Substitutions in a minibinder against a phage tail assembly chaperone

The target is a phage tail assembly chaperone from Lactobacillaceae, or possibly one domain of it.

Target sequence: MKIKVKQLGNKSYQVKLSNRNMRSALETQLSLAKFDDMDEDTSWIEQNKQVLATLDMMLDFIREILKLTDKENEKLQELEYQETIEITNYIIARMNGMSDEDLKKAQEVDAQKSSARSGDLGTAEPA

Starting binder sequence: SDEFIEFQRERAERFMPRLRRGIERMRRRGEDGDRLSKYERLYDALASGDLSPAELVYLLAKVFIALVA

Modelled complex:
Amino acid sequence: MKIKVKQLGNKSYQVKLSNRNMRSALETQLSLAKFDDMDEDTSWIEQNKQVLATLDMMLDFIREILKLTDKENEKLQELEYQETIEITNYIIARMNGMSDEDLKKAQEVDAQKSSARSGDLGTAEPA
Amino acid sequence: SDEFIEFQRERAERFMPRLRRGIERMRRRGEDGDRLSKYERLYDALASGDLSPAELVYLLAKVFIALVA
């Protein structure tokens, strides 16, 4: 399948839905889900260690899945943590059969809400 | 796939109590900043049950970011 990652440019990447690639996507997805189970009483060191491990896994996943060149990987390393999470979730969703059109539409709707004035949200909460 | 979508819904259910606890703490302390508003919007969006699968995937990325920050 072909995947475009806007944060890396306009290049279209060929992603093969091989057993290896699907396993890598599942492992990455499970690593993200580990954060759901983290105890609020977990020490600061353990929390940051898990965040770093998840970041490294996402960066490795993106590089391997898209077969990034060294130059493209340098660009990936310079992205914000938020952007890395967005790219990872996008690729995993696409590999699991979600359409590019639906994902872009959902992202555009949210961007419009975030850019809009907060007045609409404020009117919904009297107190 | 349907299994993927269901997995994402289960993640949403796990995130909701963490968001709710954060909202309650901020309200109890009298905080009314941008962080409280962000948590409230994310919680309401997850609780609505009116999300397409694509909207859910995108929203979960935002919730994850909010919880790690």

The structures and binding effects described here, however plausible, are computed predictions and not measurements.

The first mutant makes two substitutions in the binder, Arg27Gln and Val57Arg. Arg27, in helix 1, has no stable contact with the target, while Val57, in helix 3, rests against the target's Met98 and Leu103. The pair is predicted to be strongly destabilizing for binding, so the starting design remains the parent, the best design so far and the basis for the next mutant. No reliable bound structure emerges. A long, charged arginine probably suits those nonpolar neighbours poorly, although the two substitutions cannot be judged separately.

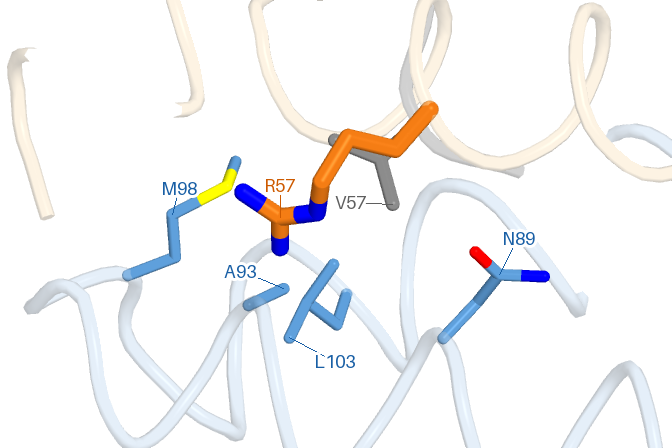
Val57Arg is laid onto the parent's pose, with the old side chain in gray, the new one in orange, and target residues Asn89, Ala93, Met98 and Leu103 in blue. These views use one predicted model apiece and draw its polar contacts as dashes; the discussion ignores those that don't recur across predictions.

Phe4Tyr adds a hydroxyl to a helix 1 ring that lies among the target's Gln29, Ile92, Ala93, Asn96 and Met98. One would expect this mutant to bind more tightly than the parent, and it becomes the new parent. Tyrosine keeps those contacts except for Ile92. Its hydroxyl may suit a site bordered by polar amides, but no new hydrogen bond appears to explain the gain.

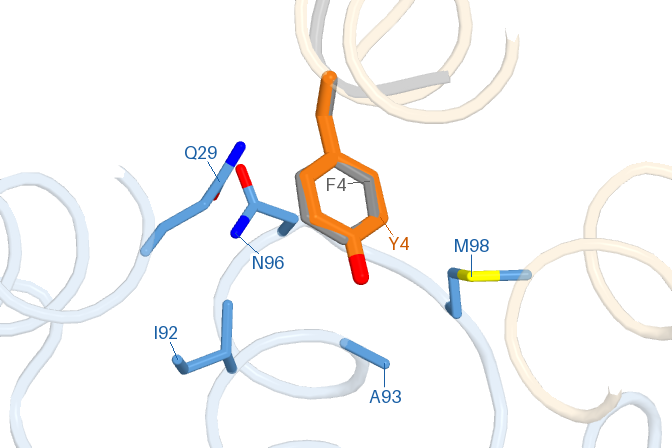
Phe4Tyr is shown with target residues Gln29, Ile92, Ala93, Asn96 and Met98.

Ser1Phe comes with Arg18Glu. The backbone of Ser1, at the binder's tip, hydrogen bonds to that of target Asn96, and Arg18 in helix 1 bonds to the backbone of target Asp36. Together the substitutions greatly reduce predicted affinity and are dropped. The mutant cannot be placed on the target with confidence. Glutamate cannot donate hydrogen bonds as arginine does and may be repelled by nearby acids, though the bulky phenylalanine could also contribute.

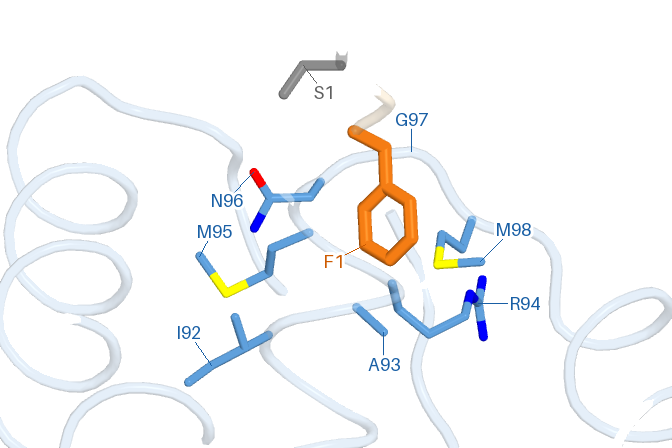
Ser1Phe is laid onto the parent's pose beside the target stretch from Ile92 to Met98.

Val57Met lengthens the binder side chain that meets target Met98, while keeping it nonpolar. Versus the parent, it is predicted to bind far worse, and valine stays. The bound arrangement is uncertain, but because this substitution is alone and uncharged, it suggests that position 57 is sensitive to size or shape.

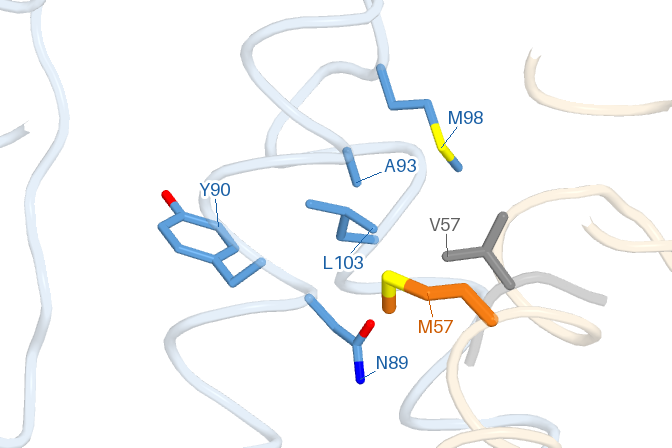
Val57Met is shown with target residues Asn89, Tyr90, Ala93, Met98 and Leu103.

The next mutant combines Phe7Leu and Ala54Thr. Phe7 in helix 1 touches target Gln29, Leu30 and Ala33, and Ala54 in helix 3 touches target Asp102 and Leu103. The computed effect is destabilizing for binding, and neither is kept. Leu7 reaches only Gln29, while Thr54 exchanges Leu103 for target Met98. Either the smaller footprint at 7 or the extra bulk at 54 could be responsible.

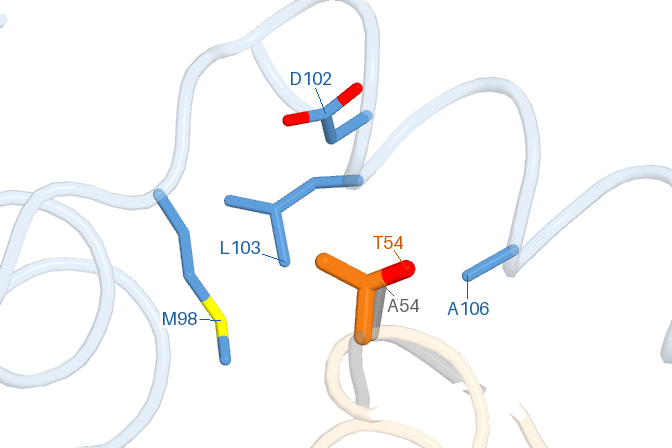
Ala54Thr is shown with target residues Met98, Asp102, Leu103 and Ala106.

Tyr58Phe and Phe64Leu alter two rings on helix 3. Tyr58 lies against target Gln107 and Asp110, and Phe64 against target Leu32, Phe35 and Ile85. One would expect this mutant to bind about as tightly as the parent, which is retained. Phe58 keeps both partners, suggesting that the hydroxyl is dispensable. Leu64 loses Leu32 but may preserve enough nonpolar contact through Phe35 and Ile85.

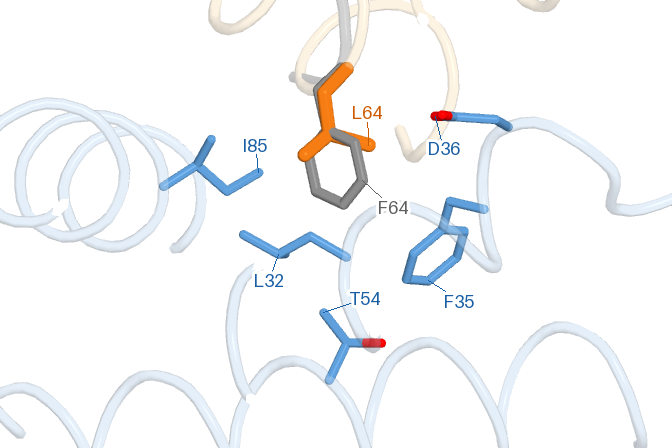
Phe64Leu is shown with target residues Leu32, Phe35, Asp36, Thr54 and Ile85.

Ile5Leu and Val57Tyr both concern target Met98, which Ile5 grazes from helix 1 and Val57 meets from helix 3. The substitutions sharply reduce predicted affinity and are discarded. There is no dependable complex to inspect. Crowding by the large tyrosine would agree with the arginine and methionine results at 57, although Leu5 may share the blame.

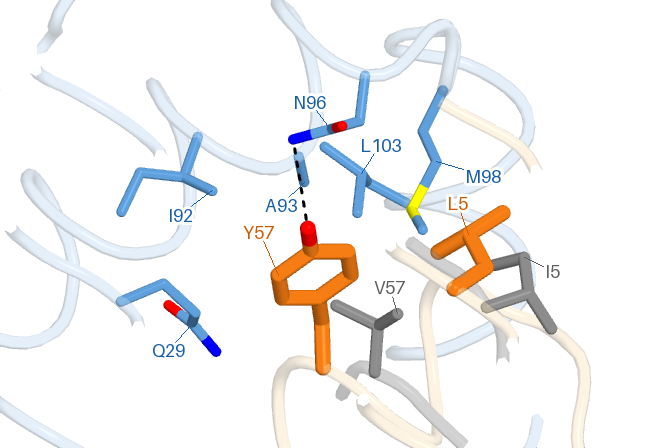
Val57Tyr and Ile5Leu are shown with target residues Gln29, Ile92, Ala93, Asn96, Met98 and Leu103.

Arg14Glu is paired with Arg18Met in helix 1. Arg14 forms salt bridges with target Asp36 and Asp37, and Arg18 bonds to the backbone of Asp36. The mutant is predicted to bind far worse than the parent and is not carried forward. It finds no convincing position on the target. Removing two positive charges and adding a negative one plausibly spoils the match with this acidic patch.

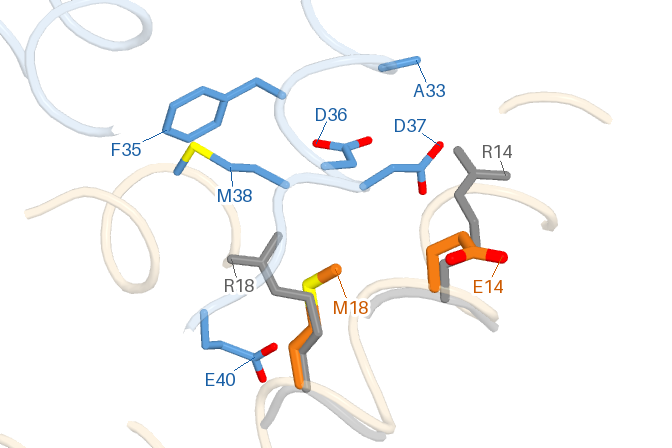
Arg18Met and Arg14Glu are laid onto the parent's pose near target residues Phe35, Asp36, Asp37, Met38 and Glu40.

Ala61Met and Phe64Tyr sit about a turn apart on helix 3. Ala61 touches target Asn89, and Phe64 contacts target Leu32, Phe35 and Ile85. The pair is predicted to be strongly stabilizing for binding, and this mutant becomes the parent. Met61 reaches target Glu86 as well as Asn89, and Tyr64 keeps the old ring's partners. Elsewhere, binder Arg18 gives up its bond to Asp36, bonds to the backbone of target Met38 and settles against Phe35. Methionine may fill space that alanine leaves empty, but neither substitution can be credited alone.

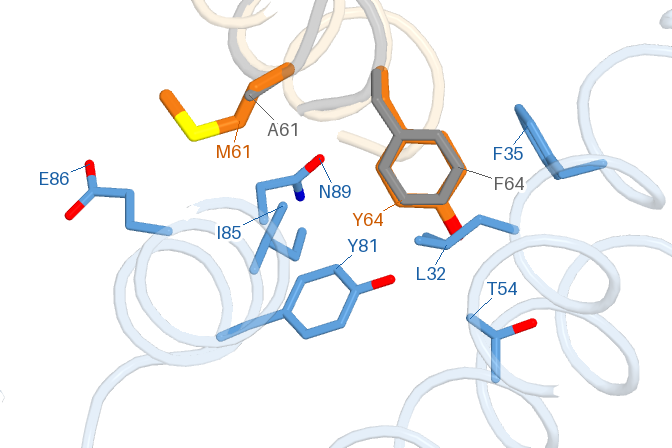
Phe64Tyr and Ala61Met are shown with target residues including Leu32, Phe35, Ile85, Glu86 and Asn89.

Arg14Tyr and Met61Asn replace the arginine that pairs with target Asp36 and Asp37 and the methionine that lies along target Glu86 and Asn89. One would expect much weaker binding, so the parent stands. No trustworthy bound structure is obtained. Tyrosine cannot form the salt bridges, and the shorter, polar asparagine probably covers less surface. Either loss could matter.

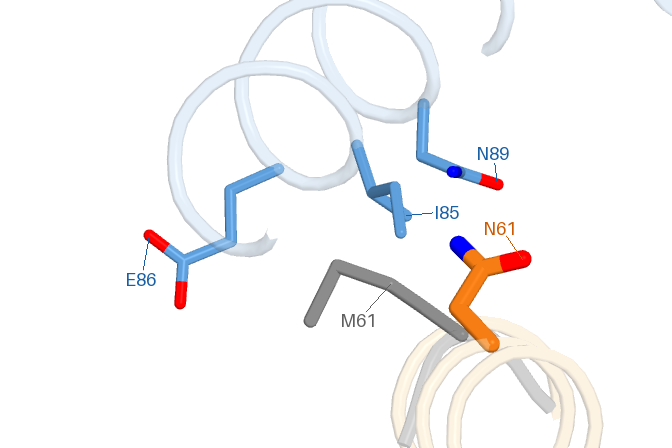
Met61Asn is laid onto the parent's pose beside target residues Ile85, Glu86 and Asn89.

Lys62Arg changes a helix 3 residue that both leans on target Asp110 and forms a salt bridge with it. The substitution is roughly neutral for predicted affinity, and lysine stays. Arginine keeps the salt bridge without the close packing, which suggests that either positive side chain can serve here.

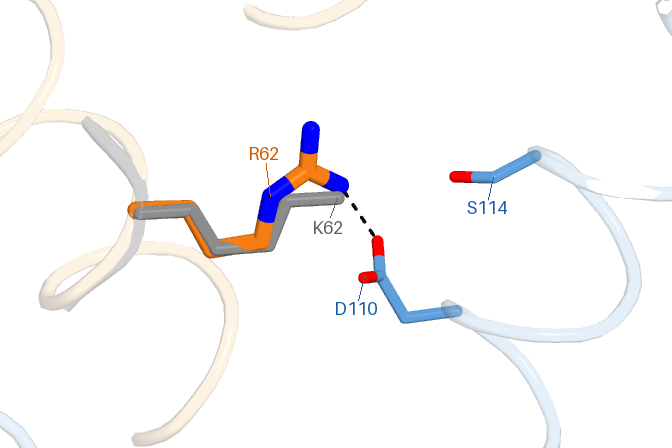
Lys62Arg is shown with target residues Asp110 and Ser114.

Glu3Ala removes a charge from a helix 1 position with no lasting target contact. Mutant and parent are predicted to bind about equally well, and the parent is unchanged. Alanine has no lasting contact either, as befits a position outside the interface.

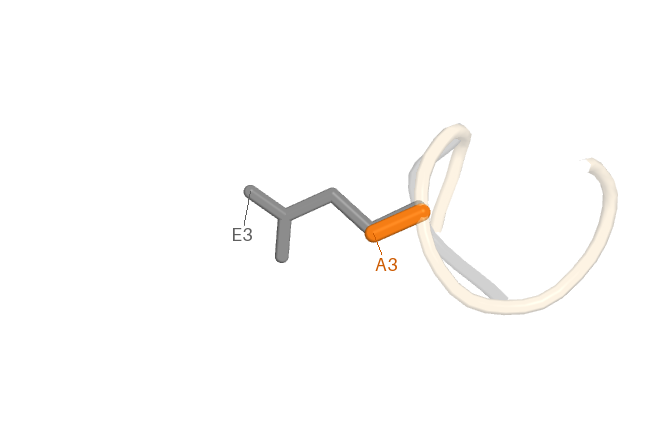
Glu3Ala is shown with no target residue near enough to draw.

Ile5His and Arg25Tyr lie toward opposite ends of helix 1. In the current parent, Ile5 rests on target Met98, and Arg25 forms salt bridges with target Glu40 and Asp41. The computed effect is severely destabilizing for binding, and both are dropped. With no credible placement of the binder, the cause is uncertain: it could be the lost charge pairing, the more polar side chain beside Met98, or both.

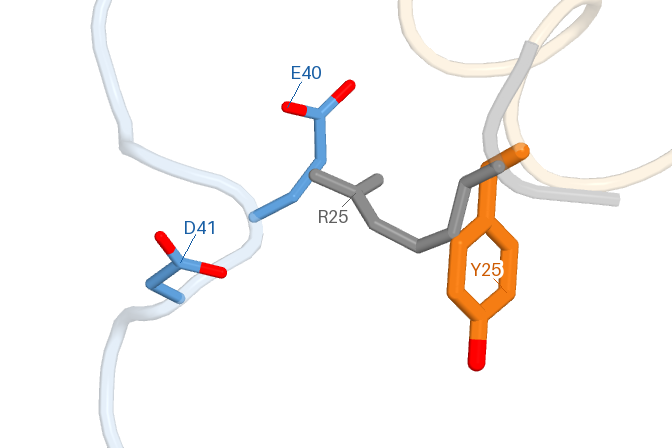
Arg25Tyr is shown with target residues Glu40 and Asp41.

Glu3Ala returns alongside Phe15Leu. Glu3 has no steady partner on the target, while Phe15, also in helix 1, lies against target Asp36. One would expect tighter binding, and both substitutions pass into the new parent. Ala3 stays clear of the target, and Leu15 still touches Asp36. Since Glu3Ala alone is about neutral in the same parent, Phe15Leu is the likely source of the gain. A smaller side chain may fit better beside the aspartate, though the unchanged contacts do not show why.

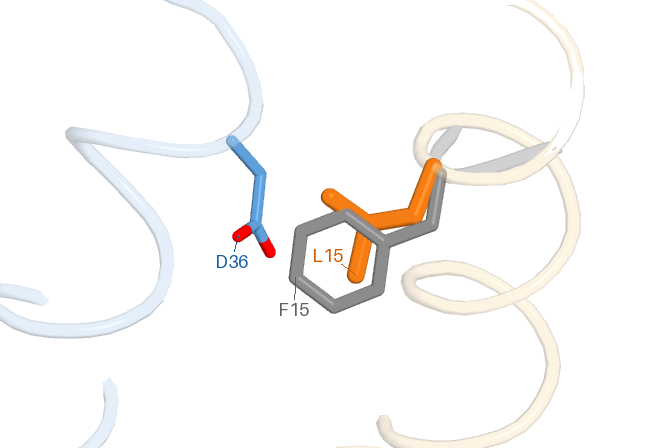
Phe15Leu is shown with target residue Asp36.

Glu55Asp shortens a helix 3 side chain that contacts target Ala106. The substitution leaves predicted affinity about the same and is not adopted. Asp55 only brushes Ala106, so that contact probably counts for little. Elsewhere, binder Arg18 regains a bond to the backbone of target Asp36, and binder Arg41 comes near the like-charged target Arg117.

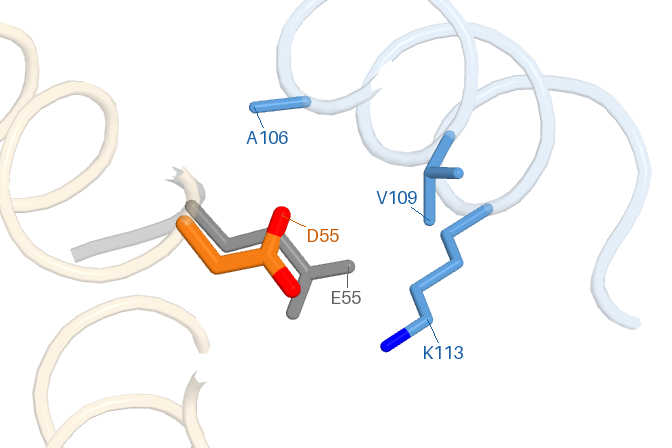
Glu55Asp is shown with target residues Ala106, Val109 and Lys113.

Val57Leu and Tyr64Ala change the valine beside target Met98 and the ring that meets target Leu32, Phe35 and Ile85. Versus the parent, the mutant is predicted to bind far worse, and it is set aside. Leu57 still touches Met98, but Ala64 loses all the ring's contacts. Binder Tyr4 and Ile5 also leave Met98, and Arg18 loses its bond to target Met38. Uncovering the nonpolar patch is a likely cost, but given the other results at 57, leucine may also be disruptive.

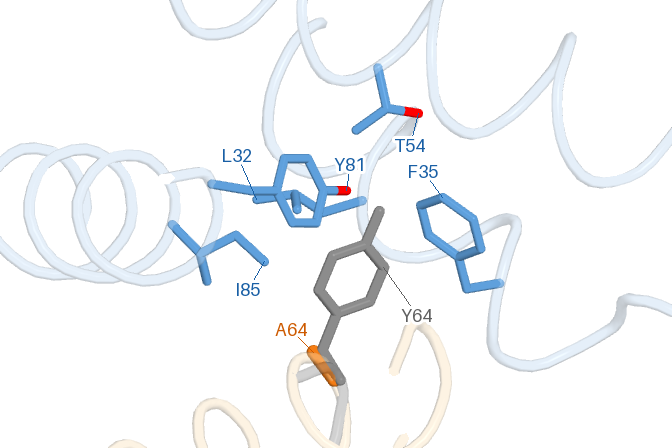
Tyr64Ala is shown with target residues Leu32, Phe35, Thr54, Tyr81 and Ile85.

Arg18Glu now comes with Leu67Ala. Arg18 lies against target Phe35 and hydrogen bonds to the backbones of Phe35 and Met38, while Leu67 in helix 3 just grazes Phe35. The substitutions greatly reduce predicted affinity and are rejected. Glu18 makes only glancing contact with target Asp36, and Ala67 has no stable partner. The binder shifts, drawing its Tyr4 away from target Ile92 and Met98, and its Ile5 away from Met98. Every mutant lacking Arg18 fares badly, which suggests an anchoring role, although each carries a second substitution.

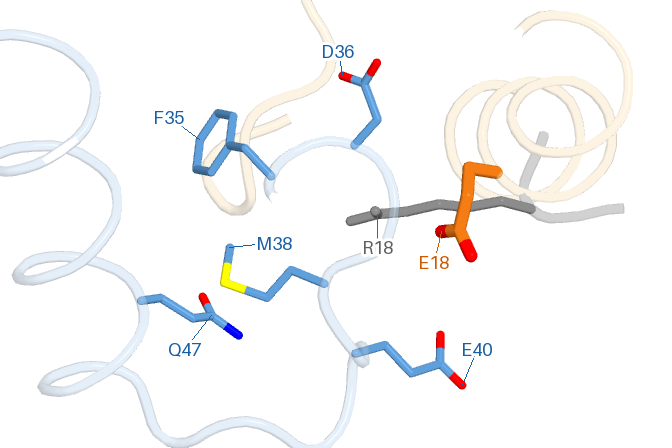
Arg18Glu is shown with target residues Phe35, Asp36, Met38, Glu40 and Gln47.

Ala54Lys puts a long, positive side chain where alanine touches target Asp102 and Leu103. It is predicted to destabilize binding, so alanine stays. Lys54 contacts Asp102 without forming a salt bridge and, like threonine earlier, trades Leu103 for target Met98. Binder Tyr4 and Ile5 lose Met98, while Tyr58 gains target Ala106 and Arg41 approaches target Arg117. Extra bulk at 54 may disturb the packing that helices 1 and 3 share around Met98.

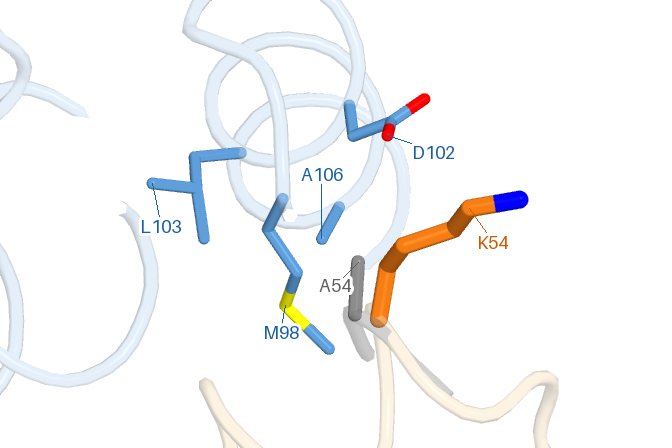
Ala54Lys is shown with target residues Met98, Asp102, Leu103 and Ala106.

The best design overall carries Glu3Ala, Phe4Tyr, Phe15Leu, Ala61Met and Phe64Tyr. It is predicted to bind far better than the starting design, and its interface is modelled with confidence.

Final binder sequence: SDAYIEFQRERAERLMPRLRRGIERMRRRGEDGDRLSKYERLYDALASGDLSPAELVYLLMKVYIALVA

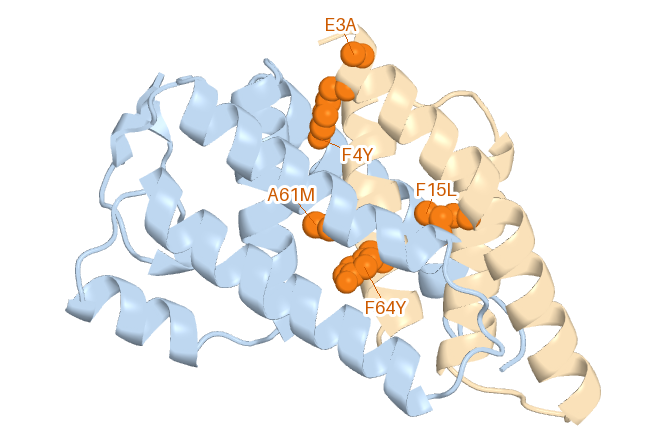
The whole complex is shown with the target in pale blue, the binder in pale orange, and the side chains that differ from the start as orange spheres.

The predictions favor a binder that fits closely around target Met98. That means tyrosine at binder position 4, with Ile5 alongside, and small side chains on helix 3, alanine at 54 and valine at 57. Every mutant that enlarges either of those two has weaker predicted binding, even when the new residue is nonpolar or offers a complementary charge.

Farther along helix 3, the predictions favor more substantial side chains: Met61 against target Glu86 and Asn89, together with Tyr64 over target Leu32, Phe35 and Ile85. Leucine appears tolerable at 64, whereas alanine there and asparagine at 61 are best avoided, on the evidence of double mutants. Binder Ile65 and Val68 extend this surface but are untested. The binder seems more forgiving at 55, 58 and 62, where conservative substitutions change little.

On helix 1, the predictions favor keeping Phe7 against target Leu30 and Ala33, and leucine over phenylalanine at 15. They also favor a row of arginines facing the acidic target stretch from Asp36 to Asp41, with binder Arg11, Arg14, Arg21 and Arg25 forming salt bridges and Arg18 holding the target's backbone. Positions 14, 18 and 25 are probed only in double mutants, but each of those loses much predicted affinity, so removing or reversing these charges is best avoided.